# Design review of an antibody Fv against ribosomal protein uL24

The target is large ribosomal subunit protein uL24 from Bacteroidota.

Target sequence: MQKKTHIKKGDMVVVLAGEDRTKQGRVLEVNRERMTAIVEGRNIKKKHSKPSTASPQGGIVDKEGPIHLSNLMLIDAKTGEPGRVGRRLDKEGKLERYVKTKKSKA

Starting Fv, numbered sequentially along each chain: VH: QITLKESGPTLVKPTQTLTLTCTFSGFSLSDEGVDVSWIRQPPGKALEWLASIYSSDQKDNNPSLKSRLTVTKDTSKNQVVLTMTNMDPVDTATYYCARNGNESPAYFALAVWGQGTLVTVSS VL: DIQMTQSPSSLSTSVGDRVTITCRASQGISNYLAWYQQKPGKAPKLLIYAASNLQSGVASRFSGSGSGTDFTFTISSLQPEDVATYFCQQVYNSYDTFGQGTKLEIK

Here is the predicted structure of the unmutated complex.
């Protein structure tokens, strides 16, 4: 059974905790086993890169580390406002995600 | 109604460890999006943020005090606990716990505060 | 660290006067700024969040404006119960920083 997540690849999200708290970024990938996401430009870590043709000796590069989904909040693509994820029926009768805000109604 | 109340000793001696408990009513720490912060205020001085524990259980500590601070959450008792080691007279202050707002963008503001507890550090 | 410089440090004015308090951030914080009122012997109370949004149950004479680095808090007509210390707080990163406070008194 595939785990459901409130955050998907391509979403804009805001970080809720840590050094990047309040900062925004696009979700590059989601790991459903760990319930984490890679968010562009966030949770930057020093990472040893393996030797390669482009970098024969390898080295230390800056790379996004994983952020647990409980520390991410979806940003509404239309309004730019972050909020909790709700679900409602679209015009075709299928469930879609939406951002709950004080102004939105289910 | 939502309330927070700080409890613990009001007098500690230098070098001792302070343990303060924040007890919540009107909501559960297990509710989604509840973040709790500890703030202190020396008499007549500015507010100073100490530490936060987020709904994810991730924690952030004031870097100037980082090694002295521990924050834990006990969801079953609806409590957050602050521990601060190696107390010094300069740590004399009123200690507050506070929680975030329920809605964005108030989510990042401290919407509800406890009444505070004065902790005096002296011999 | 983001430093918050609040001015003035104290202010004494009359009932009915317009009160203006400013807060300057050492770097851009967008609208991630809150204003608090602390009456003598009491805990702080949130008045304004996200620079300009009035918290529920707060009187309409209180307002906030600004974004980026420069923020203003206003009491349109000072009332006797507004005697307090006012603080700004940046909430832009996890290292929350308060201004040093503005003590407001009535002449």
């Amino acid at each position: 059974m595939q785990k459901k997540t409130h955050i998907k690849k391509g979403d804009m999200v805001v970080v809720l905790a840590g050094e990047d708290r309040t900062k925004q970024g696009r979700v590059l990938e989601v790991n459903r086993e760990r319930m984490t996401a890679i968010v562009e430009g966030r949770n930057i870590k020093k990472k040893h890169s393996k030797p390669s043709t482009a970098s024969p000796q390898g080295g230390i590069v800056d790379k996004e580390g994983p952020i647990h989904l409980s520390n991410l909040m979806l940003i509404d693509a239309k309004t730019g406002e972050p909020g909790r994820v709700g679900r409602r029926l679209d015009k075709e009768g299928k469930l879609e995600r939406y951002v709950k805000t004080k102004k939105s109604k289910a | 109604q939502i309330t927070l109340k700080e409890s613990g000793p009001t007098l500690v001696k230098p070098t001792q460890t302070l343990t303060l408990t924040c007890t919540f009513s009107g909501f559960s720490l297990s509710d989604e999006g509840v973040d709790v912060s500890w703030i202190r205020q020396p008499p007549g001085k500015a507010l100073e943020w100490l530490a936060s524990i987020y709904s994810s259980d991730q924690k952030d500590n004031n870097p100037s005090l980082k090694s002295r601070l521990t924050v834990t959450k006990d969801t079953s008792k609806n409590q957050v606990v602050l521990t601060m080691t190696n107390m010094d007279p300069v740590d004399t202050a009123t200690y507050y716990c506070a929680r975030n707002g329920n809605e964005s963008p108030a989510y990042f503001a401290l919407a509800v505060w406890g009444q505070g507890t004065l902790v005096t550090v002296s011999s | 660290d983001i430093q918050m410089t609040q001015s003035p440090s104290s202010l004494s004015t009359s009932v009915g006067d317009r009160v203006t308090i400013t807060c300057r951030a050492s770097q851009g914080i967008s609208n991630y700024l809150a204003w608090y009122q602390q009456k003598p012997g009491k805990a702080p109370k949130l008045l304004i969040y996200a620079a300009s949004n009035l918290q529920s149950g707060v009187a309409s004479r209180f307002s906030g404006s600004g974004s980026g680095t420069d923020f203003t808090f206003t009491i349109s007509s000072l009332q006797p119960e507004d005697v307090a210390t006012y603080f700004c707080q940046q909430v832009y990163n996890s290292y929350d920083t308060f201004g040093q406070g503005t003590k407001l008194e009535i002449k």

All structures here are predicted, and every effect on binding is computed from them rather than measured.

1. For the variant with heavy p.Gly33Ser and p.Tyr107Glu, predicted affinity declines sharply from the starting baseline. Originally, heavy Gly33 in CDR-H1 grazes target Arg84, and heavy Tyr107 in CDR-H3 rests against target Leu16 and Met73. The variant cannot be placed reliably. A charge on that hydrophobic surface is a plausible cause, but the two replacements are not tested separately.

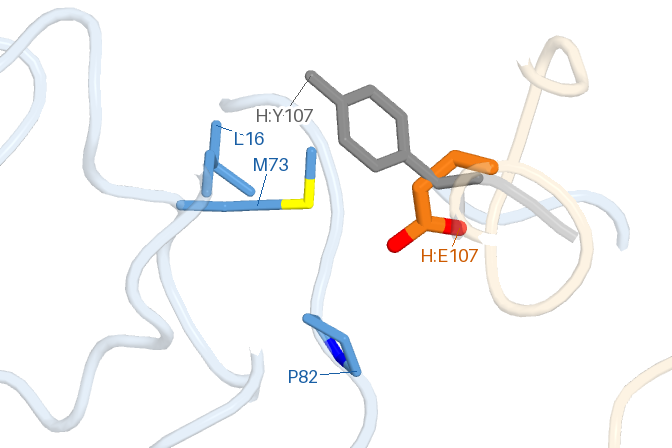
Heavy p.Tyr107Glu overlaid on the baseline pose, with the old side chain gray, the new one orange, and target Leu16, Met73 and Pro82 blue. Each close-up shows one of several predicted models, with close polar atoms joined by dashes; the discussion ignores those that don't recur across predictions.

2. Heavy p.Asp60Glu with p.Phe108His leaves the modelled hold on the target far looser. In the baseline, heavy Asp60 in CDR-H2 hydrogen-bonds to the backbone of target Gly18, while heavy Phe108 in CDR-H3 lies against target Leu16, Arg21 and Thr22. No dependable complex emerges. The longer acid may misplace the bond, or the more polar ring may pack poorly.

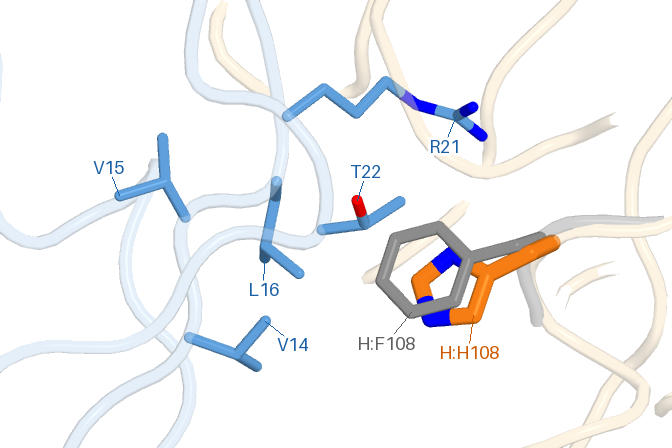
Heavy p.Phe108His overlaid on the baseline pose, near target Leu16, Arg21 and Thr22.

3. Heavy p.Gly33Tyr is assessed here, and its predicted binding is far stronger than the baseline's. Where glycine hardly reaches target Arg84, tyrosine packs against target Leu16, Leu72, Met73 and Arg84, and hydrogen-bonds to target His6 and the Leu72 backbone. Heavy Glu32 loses its packing with target Arg84. The ring appears to fill a largely hydrophobic space with polar partners at its edge. This design becomes the baseline.

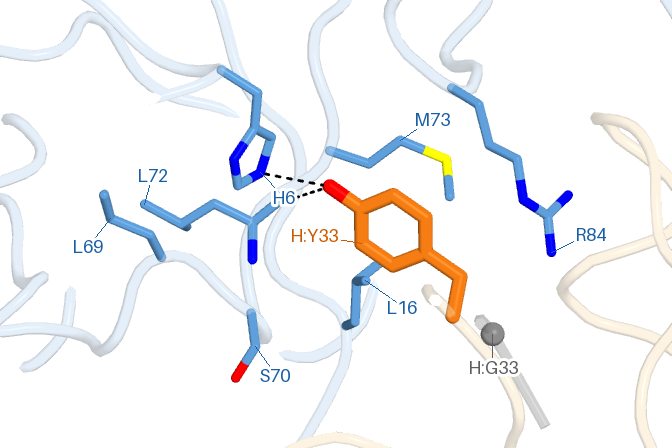
Heavy p.Gly33Tyr among target His6, Leu16, Leu72, Met73 and Arg84.

4. With heavy p.Tyr54Phe installed, the Fv is expected to prove an equivalent binder. Either ring at this CDR-H2 position sits against target Ala17, suggesting that the hydroxyl adds little. Elsewhere, heavy Glu103 gains a salt bridge to target Lys105, and light Asn93 loses its backbone hydrogen bond to target Arg21. The baseline stays.

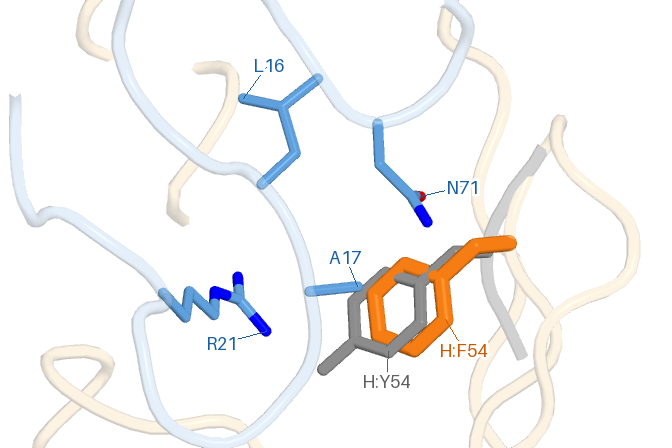
Heavy p.Tyr54Phe beside target Leu16, Ala17, Arg21 and Asn71.

5. The light p.Tyr32Arg variant, set against the baseline, is a weaker predicted binder. This CDR-L1 arginine keeps tyrosine's packing with target Thr22 and adds hydrogen bonds to it. However, packing is lost between heavy Tyr33 and target Leu72, and between heavy Glu103 and target Lys102. Those losses may outweigh the new bonds, and tyrosine is retained.

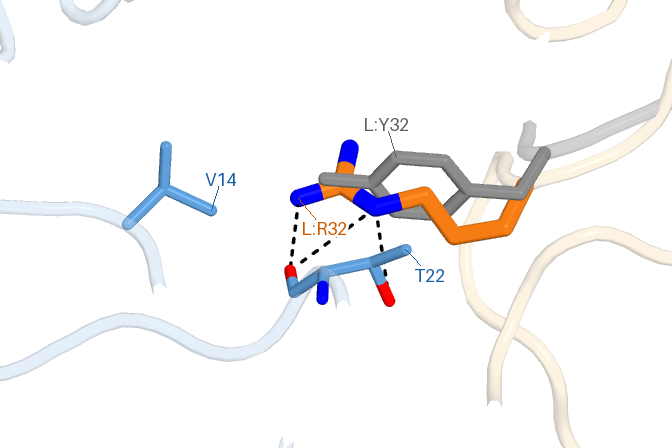
Light p.Tyr32Arg beside target Val14 and Thr22.

6. For the heavy p.Tyr33Thr variant, computed affinity declines steeply. No trustworthy pose remains. Threonine is probably too short to reproduce tyrosine's packing and its bonds to target His6 and Leu72. Size is not a full explanation, since the starting design docks with glycine here.

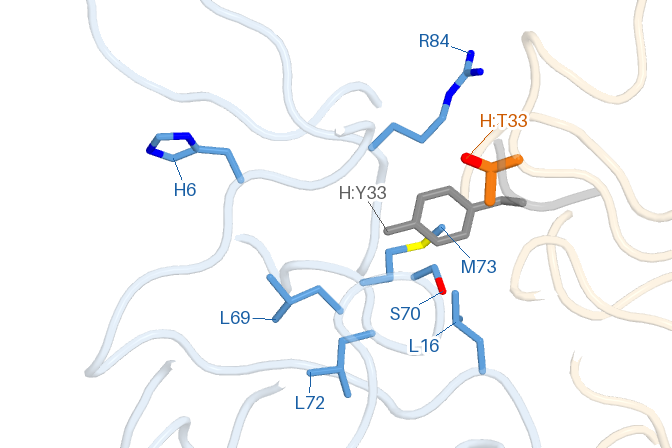
Heavy p.Tyr33Thr with target His6, Leu16, Leu72, Met73 and Arg84.

7. Light p.Val91Trp leaves the predicted hold about as it was. Valine in CDR-L3 only brushes target Arg21 and Thr22, whereas tryptophan leans against that arginine. The added bulk brings no evident benefit and is not carried forward.

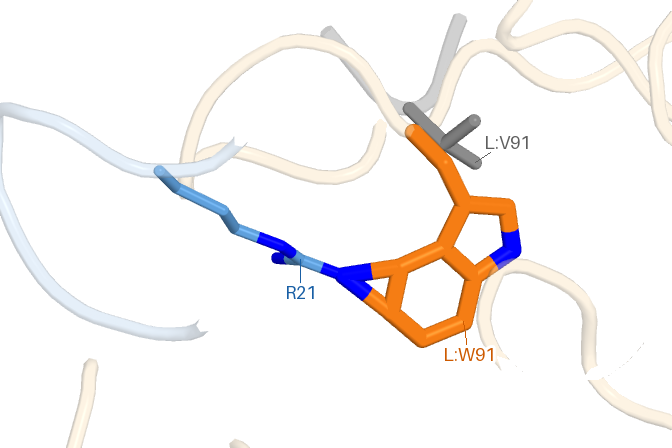
Light p.Val91Trp beside target Arg21.

8. The design assessed here carries heavy p.Tyr33Trp, and its modelled binding is weaker than the baseline's. Tryptophan still covers target Leu16, Met73 and Arg84 and reaches Ser70, but loses the contacts with target His6 and Leu72. A new salt bridge from heavy Glu32 to target Arg84 does not compensate. The site seems to reward tyrosine's shape and hydroxyl beyond aromatic bulk alone.

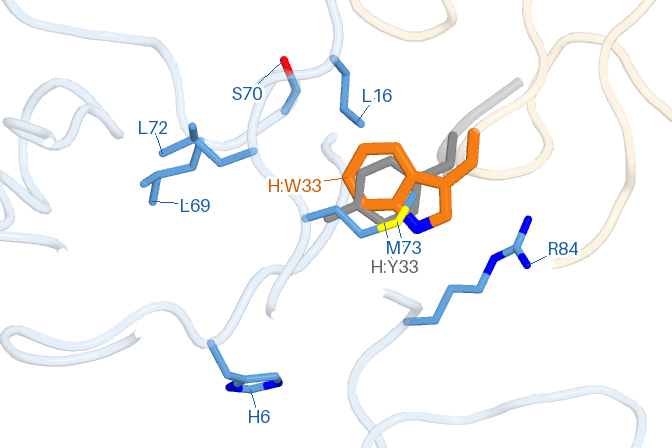
Heavy p.Tyr33Trp among target His6, Leu16, Ser70, Leu72, Met73 and Arg84.

9. With heavy p.Asn102Glu and light p.Ser94Arg installed, the Fv is predicted to be a superior binder. Light Arg94 in CDR-L3 keeps serine's contact with target Gly18 and adds a salt bridge to target Glu19, while light Tyr92 gains a hydrogen bond to target Lys23. Heavy position 102 in CDR-H3 goes from a backbone hydrogen bond with target Arg84 to a glancing contact. The new charge pair may help, although neither replacement is isolated. Both enter the baseline.

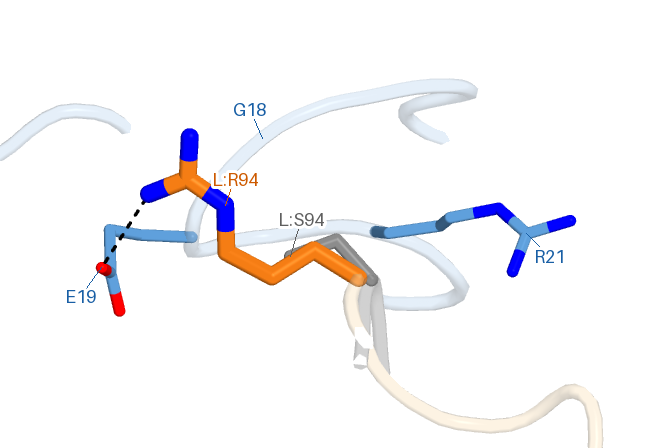
Light p.Ser94Arg beside target Gly18, Glu19 and Arg21.

10. Set against this baseline, the heavy p.Tyr54Glu variant is computed to be a far weaker binder. The ring that meets target Ala17 is gone, and the Fv finds no convincing placement. Since phenylalanine is tolerated, this position probably needs a nonpolar face and suits an acid poorly.

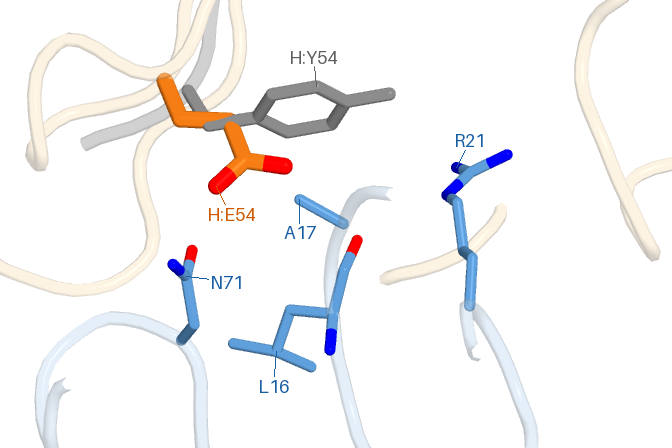
Heavy p.Tyr54Glu overlaid on the baseline pose, near target Leu16, Ala17, Arg21 and Asn71.

11. For the variant with heavy p.Ser104Tyr and light p.Arg94Ala, predicted affinity holds steady. In CDR-H3, heavy Tyr104 gives up serine's hydrogen bond to the target Pro82 backbone, stays against that proline and reaches target Met73. Light Ala94 still touches target Gly18 but cannot pair with Glu19. A gain may offset a loss, or both may be minor. Neither replacement is kept.

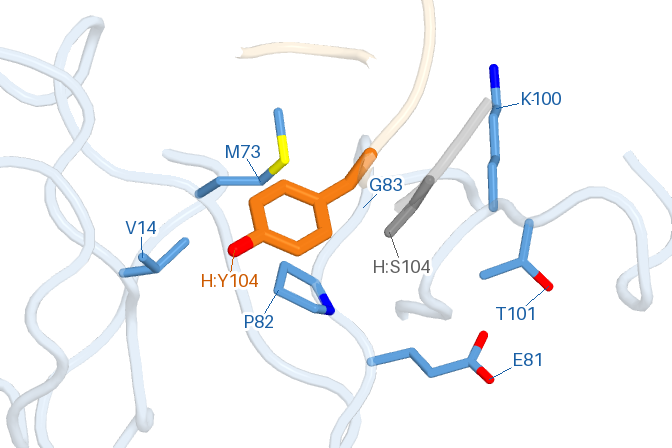
Heavy p.Ser104Tyr near target Val14, Met73 and Pro82.

12. Heavy p.Ser104Leu leaves the modelled hold essentially unchanged. Leucine loses the hydrogen bond to target Pro82 and spreads over target Val14, Leu16, Met73 and Pro82. Hydrophobic contact suits this surface, but may only repay the lost bond and the small rearrangements elsewhere. Serine stays.

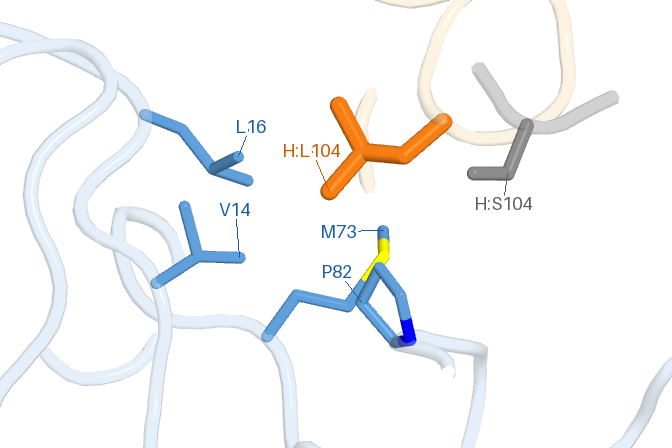
Heavy p.Ser104Leu near target Val14, Leu16, Met73 and Pro82, with the baseline binder overlaid on the new pose.

13. Light p.Asn93Asp and p.Arg94Gly are assessed together, and predicted binding is weaker than the baseline's. Light Asp93 lacks asparagine's backbone hydrogen bond to target Arg21. Light Gly94 bonds backbone to backbone with target Gly18 but forfeits the Glu19 salt bridge, and the bridge from light Asp96 to target Arg21 also disappears. Disrupted charge pairing along CDR-L3 is a likely cause, with each replacement's share unknown.

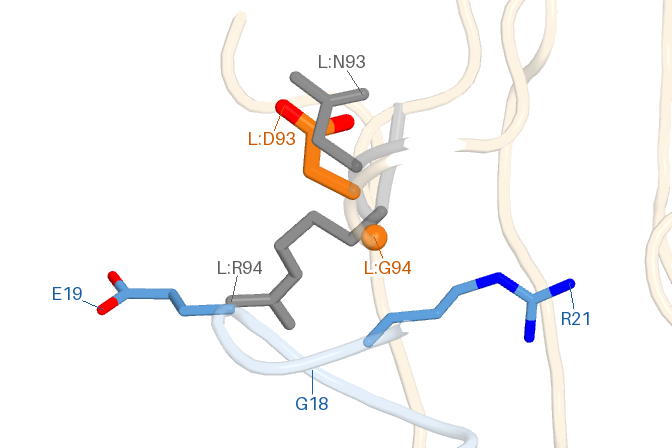
Light p.Asn93Asp and p.Arg94Gly beside target Gly18, Glu19 and Arg21.

14. With heavy p.Tyr107Leu and light p.Val91Ala installed, the Fv is expected to bind about equally well. Heavy Leu107 keeps contact with target Met73 but not Leu16, and light position 91 loses a backbone hydrogen bond to target Arg21. A smaller hydrophobic residue apparently suffices at heavy 107, at least in this pairing. The baseline is unchanged.

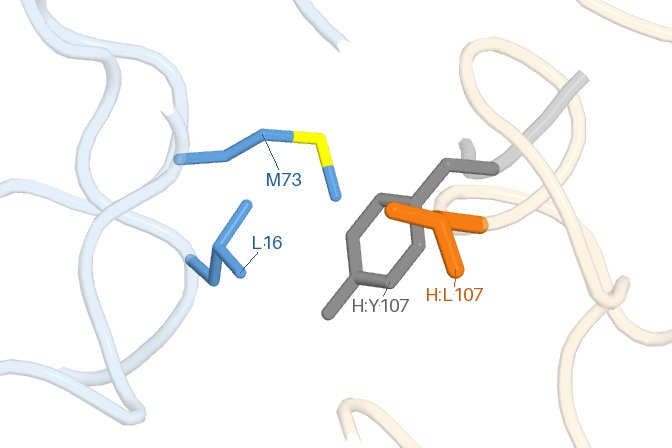
Heavy p.Tyr107Leu beside target Leu16 and Met73.

15. The variant with heavy p.Ser56His and light p.Val91Tyr, set against the baseline, is an equivalent predicted binder. In CDR-H2, heavy His56 meets target His68, replacing serine's packing with target Ser70 and hydrogen bond to Asn71. Light Tyr91 only skims target Arg21 and Thr22. Light Arg94 also loses its bridge to target Glu19, which suggests that this pairing is dispensable here. Neither replacement is adopted.

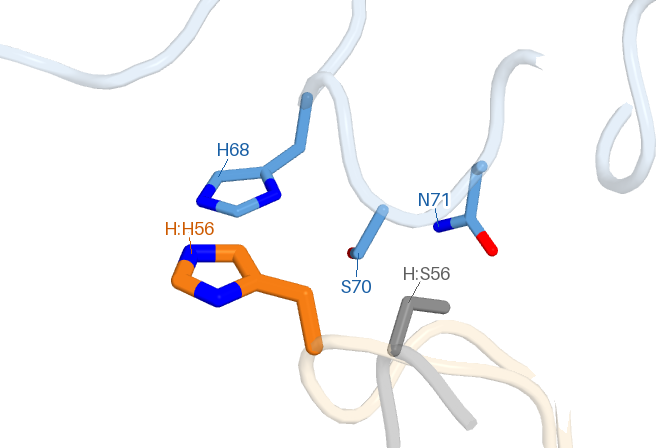
Heavy p.Ser56His near target His68, Ser70 and Asn71.

16. For the heavy p.Gln58His variant, computed affinity holds steady. This CDR-H2 histidine stays against target Ala17 and adds Gly18, while both it and heavy Ser56 lack the baseline's hydrogen bonds to target Asn71. Those bonds appear exchangeable for packing. Glutamine remains.

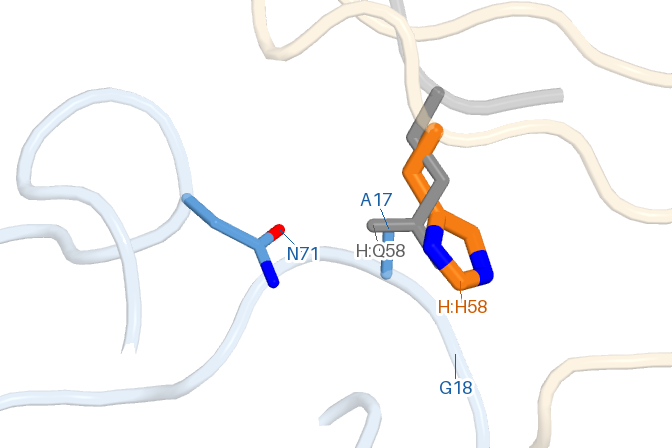
Heavy p.Gln58His beside target Ala17, Gly18 and Asn71.

17. Heavy p.Ser104Gly with p.Phe108Asn leaves the predicted hold far looser. In the baseline, heavy Ser104 bonds to target Pro82, and heavy Phe108 covers target Val14, Leu16 and Thr22. The variant has no reliable bound arrangement. As in design 2, losing phenylalanine's hydrophobic ring is a reasonable suspect, though glycine could also make CDR-H3 too flexible.

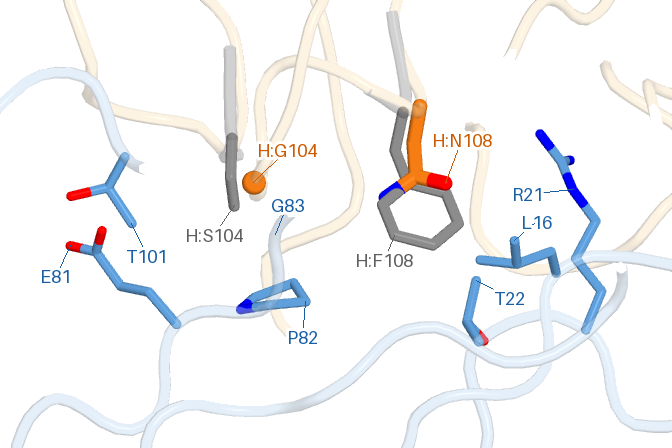
Heavy p.Ser104Gly and p.Phe108Asn overlaid on the baseline pose, near target Leu16, Arg21, Thr22 and Pro82.

The best overall is design 9, which carries heavy p.Gly33Tyr, heavy p.Asn102Glu and light p.Ser94Arg. Its predicted binding is far better than the starting design's, and its interface is modelled with moderate confidence.

Final sequence: VH: QITLKESGPTLVKPTQTLTLTCTFSGFSLSDEYVDVSWIRQPPGKALEWLASIYSSDQKDNNPSLKSRLTVTKDTSKNQVVLTMTNMDPVDTATYYCARNGEESPAYFALAVWGQGTLVTVSS VL: DIQMTQSPSSLSTSVGDRVTITCRASQGISNYLAWYQQKPGKAPKLLIYAASNLQSGVASRFSGSGSGTDFTFTISSLQPEDVATYFCQQVYNRYDTFGQGTKLEIK

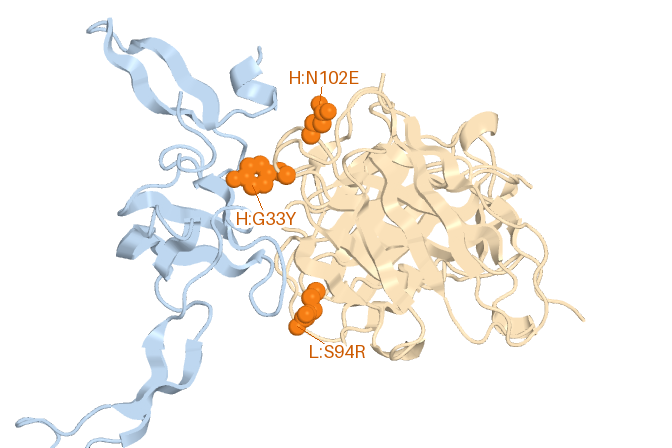
The whole final complex, with the target pale blue, the binder pale orange and side chains that differ from the start as orange spheres.

The predictions favor a binder that covers the hydrophobic surface around target Leu16 and Met73. The clearest preference is tyrosine at heavy 33, which combines packing with a hydrogen bond to the target Leu72 backbone. Heavy 54 accepts tyrosine or phenylalanine against target Ala17. Paired replacements suggest, less firmly, keeping phenylalanine at heavy 108 and a hydrophobic residue at heavy 107.

Around target Glu19 and Arg21, the predictions favor light Asn93, Arg94 and Asp96 as a polar set, although the gain with Arg94 is seen only alongside heavy Glu102. Heavy 56, 58 and 104 and light 91 tolerate larger side chains without a predicted gain. The choices to avoid are glycine, threonine or tryptophan at heavy 33, glutamate at heavy 54, arginine at light 32, light Asp93 with Gly94, and probably charged or strongly polar residues at heavy 107 and 108.